Biochemist: The target is a bacterial bAvd-like domain-containing protein: MALYYELQVFKDVYTLVQKVFLYTQNFPREYKYTLGQDMKRDAIQLVRSIYRANKAKDKVVYLETFLDDFELLKFEMKTKTV

The starting minibinder is: SEEEDEEMLEEALKLLKKAAKKGDEKAQTVAFFIVIIAALRIIENYLKALANGDFEELKKKKKQ

Structural biologist: All structures and binding effects here are predictions, not measurements.

Biochemist: How does the binder replacement L47V change affinity for the target?

Structural biologist: It probably leaves it unchanged, so the parent sequence, our running best, stays. In helix 2, Val47 keeps leucine's contacts with target Lys19, Tyr23 and Met77, trading Val20 for Leu16. Binder Glu6 loses its salt bridge to target Lys74 at no apparent cost.

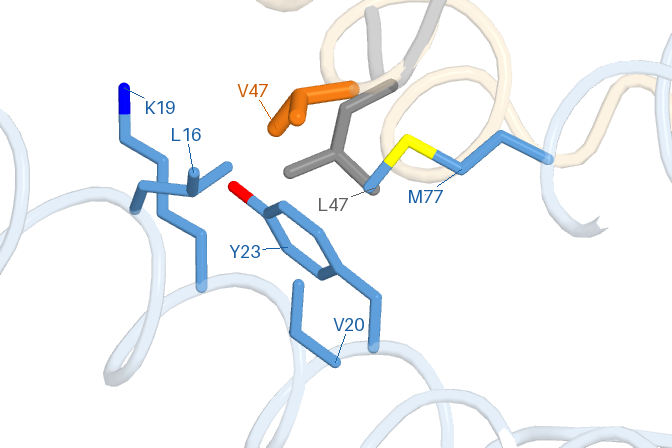
L47V, with the old side chain gray, the new one orange, and target Leu16, Lys19, Val20, Tyr23 and Met77 blue. Here and below, any dashes link polar atoms that lie close in one sampled model; the description keeps to bonds found in a majority of the models.

Biochemist: Does L16I/I36R/L47I strengthen binding?

Structural biologist: No, predicted binding gets far weaker, and the binder cannot be placed reliably. Ile36 normally sits against target Val9, Ile50 and Phe66. Burying a charged arginine there is a plausible cause, though the other replacements could contribute.

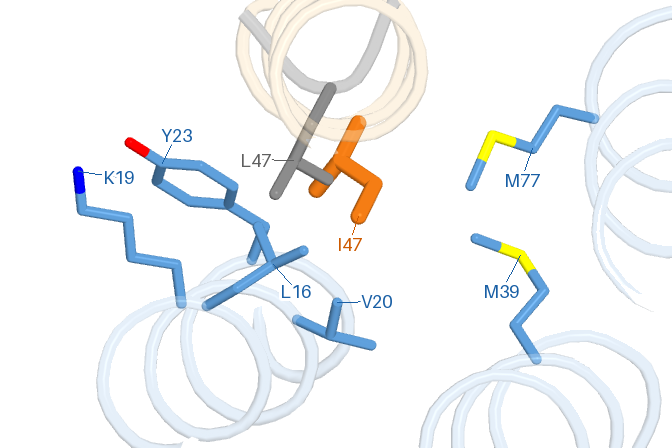
L47I with target Leu16, Lys19, Val20, Tyr23 and Met77.

Biochemist: Is binding stronger or weaker with E6K/Q28H?

Structural biologist: Far weaker, as modelled. In helix 1, Lys6 gives up the salt bridge to target Lys74 and may repel it. In helix 2, His28 still touches target Lys59 but loses glutamine's hydrogen bond to its backbone. Either could matter.

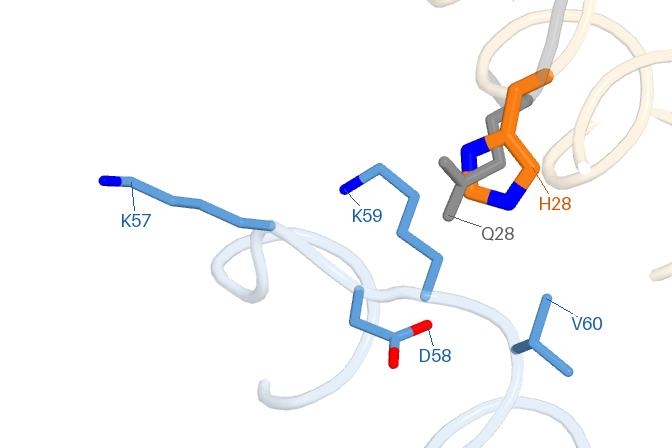
Q28H with target Lys57, Asp58, Lys59 and Val60.

Biochemist: How does E6M/L13I change affinity?

Structural biologist: It probably raises it, and this becomes the parent sequence. Met6 only grazes target Lys74, Ile13 keeps leucine's contacts with target Leu63 and Leu67, and binder Phe33 leaves target Tyr5. These contacts don't explain the gain.

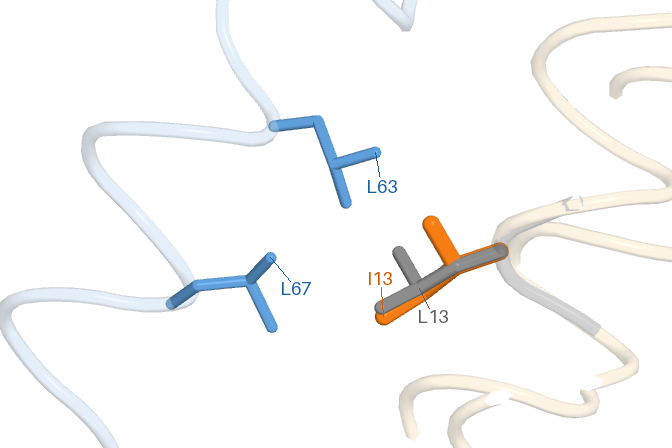
L13I with target Leu63 and Leu67.

Biochemist: Does V30I/F33Q/I43L, all in helix 2, strengthen binding?

Structural biologist: Yes, predicted binding improves, and all three carry forward. Phe33 lay against target Glu6 and Val9; Gln33 touches Tyr5 and Val9 and hydrogen-bonds to the target backbone at Ala2, which a phenyl ring cannot do. Leu43 keeps isoleucine's target neighbours, Leu16, Phe70, Leu73, Lys74 and Met77, while position 30 still makes no lasting contact. Binder Glu2 also gains a salt bridge to target Lys74. No single replacement can take the credit.

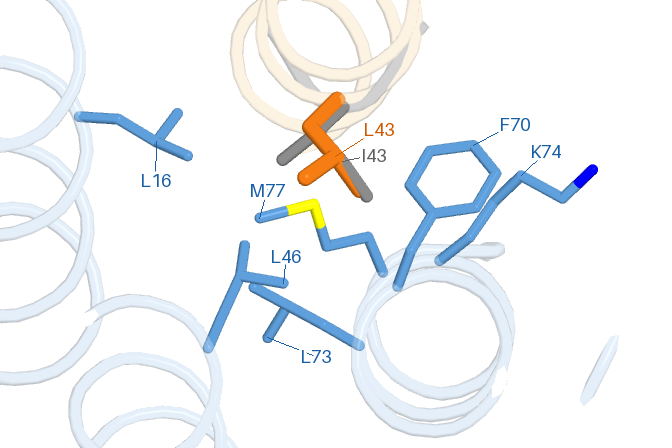
I43L with target Leu16, Phe70, Leu73, Lys74 and Met77.

Biochemist: Stronger or weaker with D54Q?

Structural biologist: Neither; the prediction is about equal, so the parent sequence stays. This helix 3 residue moves from target Thr79 to Phe27, and binder Glu25 gains a salt bridge to target Lys57, without evident benefit.

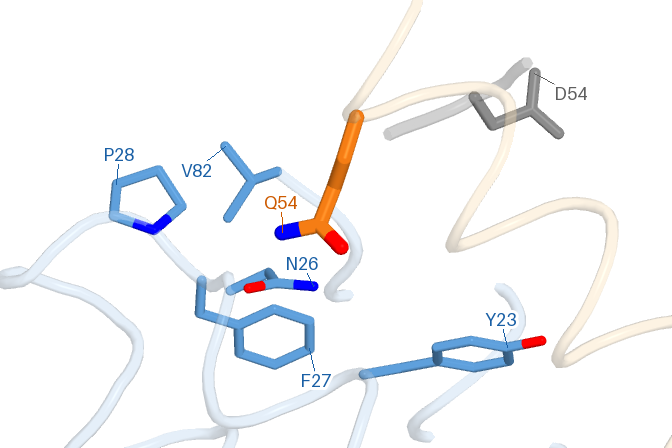
D54Q, with the old binder overlaid on the new pose, near target Tyr23, Asn26 and Phe27.

Biochemist: What does I13F do to affinity?

Structural biologist: It probably raises it, giving a new parent sequence. Phe13 keeps target Leu63 and Leu67 and also reaches Glu64. Along helix 1, binder Met6, Leu9 and Leu16 gain contacts with target Phe70, Leu67 and Val60 respectively, though binder Val35 leaves target Phe66. The larger ring seems to seat this helix better on a hydrophobic strip.

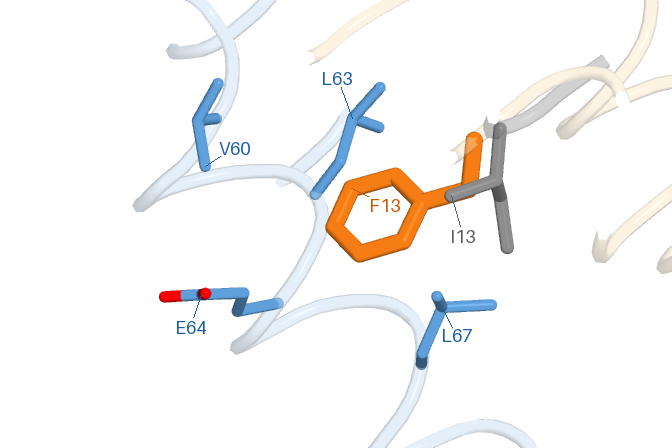
I13F with target Val60, Leu63, Glu64 and Leu67.

Biochemist: Does A20S/Q28E/K59Q strengthen binding?

Structural biologist: No, computed binding weakens. Glu28 loses glutamine's hydrogen bonds to the target backbone at Lys57 and Lys59. Ser20 drops alanine's faint contact with target Asp58 and Val60, while binder Gln59 newly touches target Thr81. Helix 1 also loses some packing, so this step leaves the cause open.

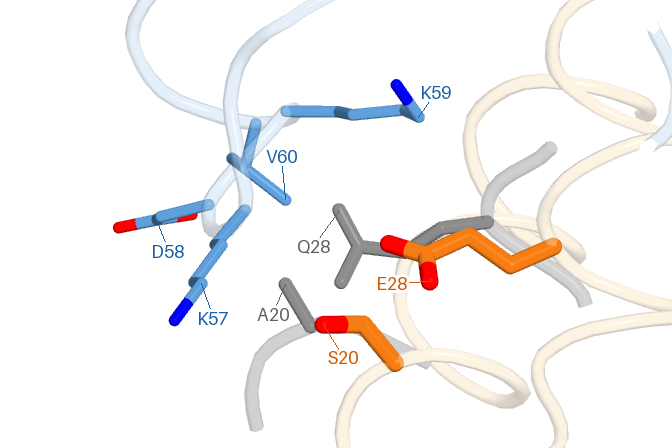
Q28E and A20S with target Lys57, Asp58, Lys59 and Val60.

Biochemist: How does E44I change affinity?

Structural biologist: It probably lowers it. In helix 2, Ile44 rests against target Thr15, Leu16 and Lys19, which apparently cannot compensate for glutamate's salt bridge to that lysine. Binder Gln28 also loses its hydrogen bond to target Lys57.

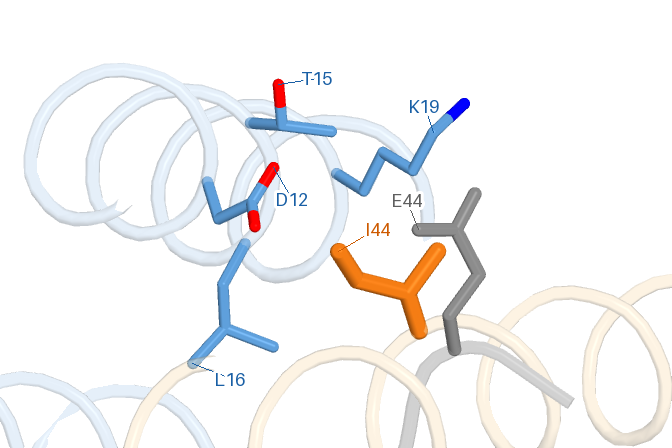
E44I with target Asp12, Thr15, Leu16 and Lys19.

Biochemist: Does E25K/E44I strengthen binding?

Structural biologist: No, it is predicted to be far weaker. The bridge to target Lys19 goes again, and binder Gln28 now loses both backbone hydrogen bonds. Binder Glu25 brushed target Lys57, whereas Lys25 makes no lasting contact; repulsion between those lysines might explain the extra damage.

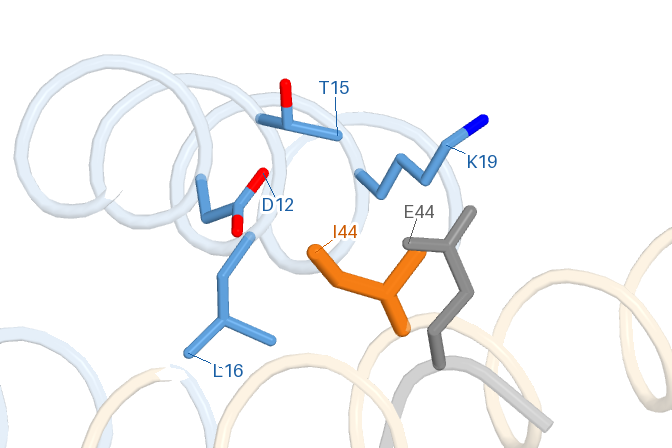
E44I with target Asp12, Thr15, Leu16 and Lys19.

Biochemist: Which word fits binding with I34K/A51G/K63N, stronger or weaker?

Structural biologist: Weaker, by prediction. Without alanine's methyl group, Gly51 in helix 2 hardly reaches target Tyr23. Binder positions 34 and 63 have no stable target contact before or after, but could act through the binder's own fold.

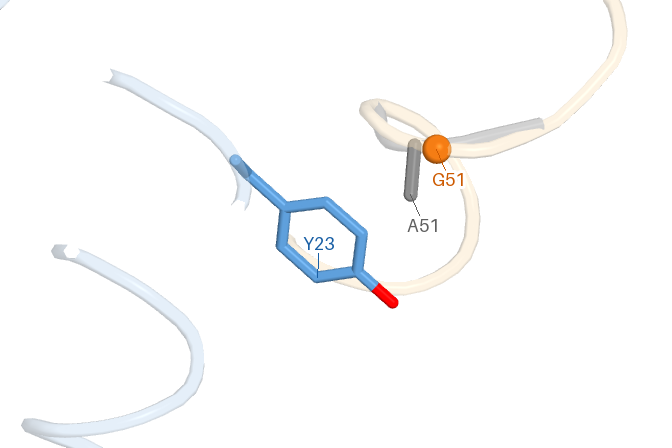
A51G with target Tyr23.

Biochemist: How does L47V/K48D affect affinity?

Structural biologist: It probably leaves it unchanged, so neither is kept. Val47 retains leucine's partners and adds target Leu16. Asp48 forms a salt bridge to target Lys19, where Lys48 had no partner. That may add little because binder Glu44 already pairs with this charge.

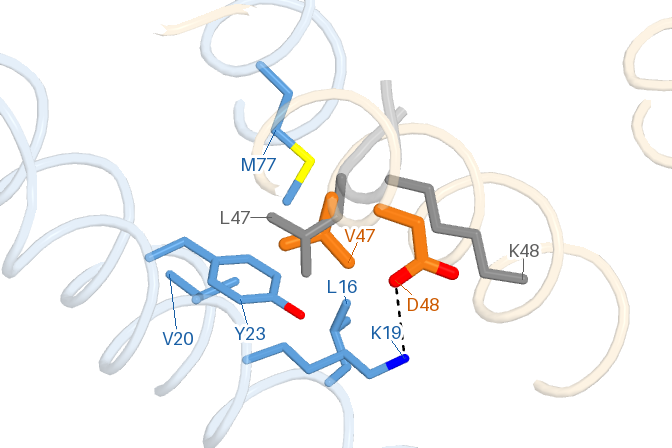
L47V/K48D with target Leu16, Lys19, Val20, Tyr23 and Met77.

Biochemist: Does A51G/K62L strengthen binding?

Structural biologist: No, modelled binding stays about the same, and the parent sequence stands. Gly51 again only skims target Tyr23, while position 62 in helix 3 gains a contact with target Leu22. Either glycine costs little, implicating I34K or K63N earlier, or the leucine offsets its cost.

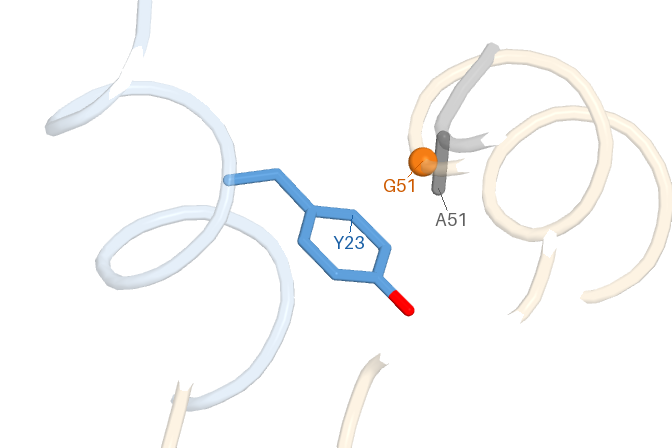
A51G with target Tyr23.

Biochemist: Stronger or weaker for E2H/K48D?

Structural biologist: Far weaker in the prediction. His2 loses glutamate's bridge to target Lys74, and helix 1 sheds contacts with target Lys59, Leu63 and Phe70. Asp48 bonds with target Lys19 and Tyr23 without rescuing the design. Since K48D is tolerated alongside L47V, E2H is the likelier cause.

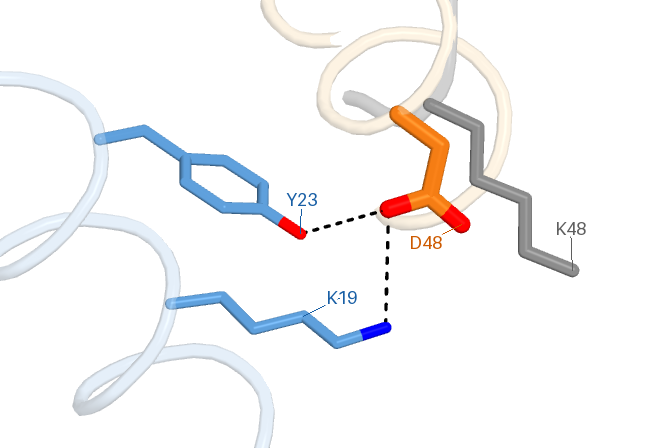
K48D with target Lys19 and Tyr23.

Biochemist: How does Q28E alone change affinity?

Structural biologist: It probably lowers it. Glu28 still touches target Lys59, but both backbone hydrogen bonds vanish, presumably because a carboxylate cannot donate them as an amide can. Binder Leu16 also leaves target Lys59 and Val60. This replacement could account for the A20S/Q28E/K59Q result.

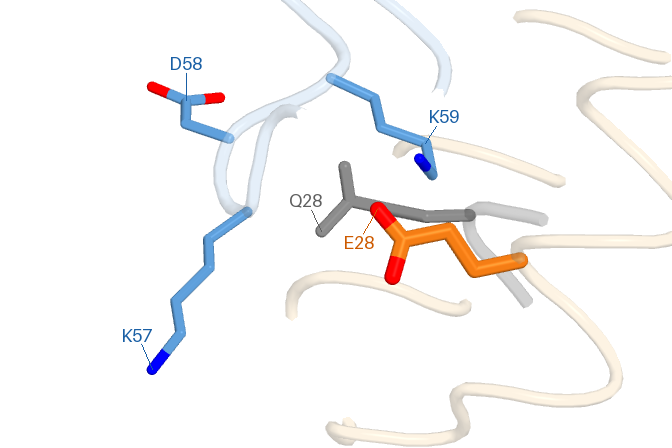
Q28E with target Lys57, Asp58 and Lys59.

Biochemist: Does F32V/Q33N strengthen binding?

Structural biologist: No, expected binding is about the same, so neither carries forward. In helix 2, Val32 keeps target Lys59 and Leu63 but lacks the ring's reach to Ile50, Ala53 and Asn54. Asn33 keeps target Val9 and adds Tyr5. New contacts from binder Val35, Ile37 and Leu40 may compensate.

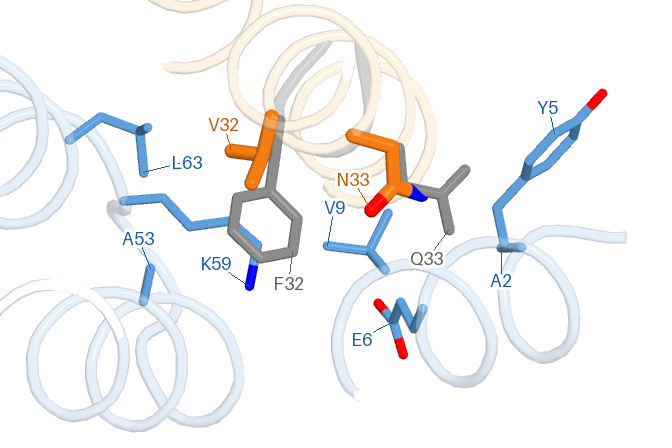
F32V/Q33N with target Tyr5, Val9, Ala53, Lys59 and Leu63.

Biochemist: And F32V alone, stronger or weaker?

Structural biologist: Neither; it is computed as about equal, and the parent sequence stays. The same ring contacts disappear, while binder Thr29 and Val35 pick up target Glu6 and Leu63 respectively. Even a well-connected side chain can apparently shrink when its neighbours adjust.

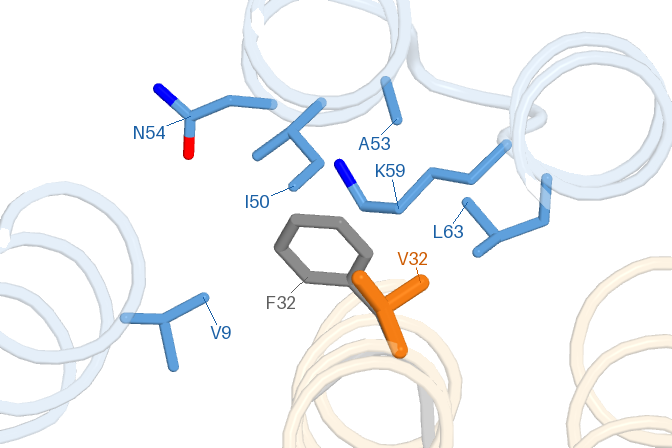
F32V with target Ile50, Ala53, Asn54, Lys59 and Leu63.

Biochemist: How does L9V/L43T change affinity?

Structural biologist: It probably lowers it. Both leucines touched target Phe70, and neither smaller residue does. Val9 keeps only target Leu67; Thr43 keeps target Leu16 and Leu73 and trades Lys74 for Met77. Uncovering the ring, or putting a hydroxyl among hydrophobic residues, may be responsible, but this step cannot separate the replacements.

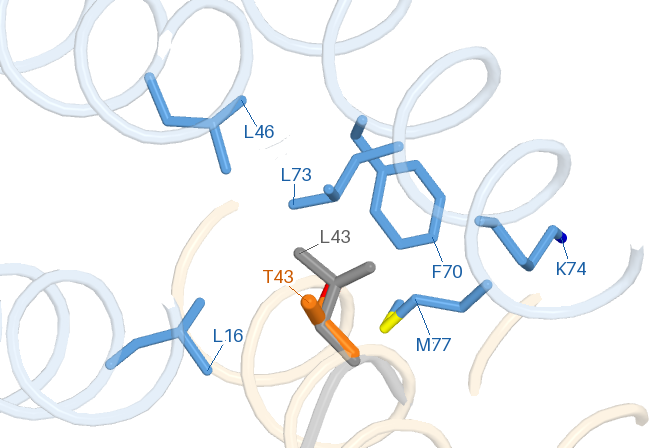
L43T with target Leu16, Phe70, Leu73, Lys74 and Met77.

Biochemist: Which design comes out best?

Structural biologist: The one carrying E6M/L13F/V30I/F33Q/I43L, predicted to bind far better than the start, with a confidently modelled interface: SEEEDMEMLEEAFKLLKKAAKKGDEKAQTIAFQIVIIAALRILENYLKALANGDFEELKKKKKQ

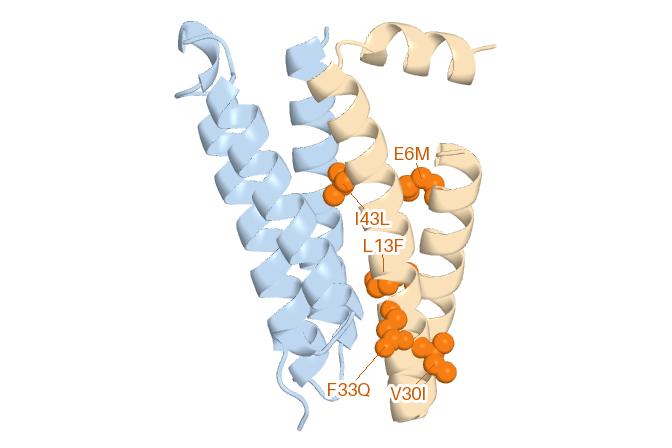
The final complex, with the target pale blue, the binder pale orange and side chains that differ from the start as orange spheres.

Biochemist: What does this target want from a binder?

Structural biologist: The predictions favor a broad hydrophobic face across two helices. On helix 1, Met6, Leu9, Phe13 and Leu16 cover the target's strip from Val60 to Phe70, with the aromatic ring at 13 the clearest single gain. On helix 2, Ile36 meets target Val9, Ile50 and Phe66, and Leu43 meets target Leu16, Phe70 and Leu73. Binder positions 32 and 47 tolerate valine.

They also favor specific polar partners around that face: glutamine at 28 for the target backbone, glutamate at 44 for target Lys19, and probably glutamate at 2 for target Lys74. They argue against glutamate at 28 or isoleucine at 44. Less certainly, because those replacements come in combinations, they disfavor a charge at 36, smaller residues at 9 and 43, and lysines at 6 or 25, near the target's own lysines.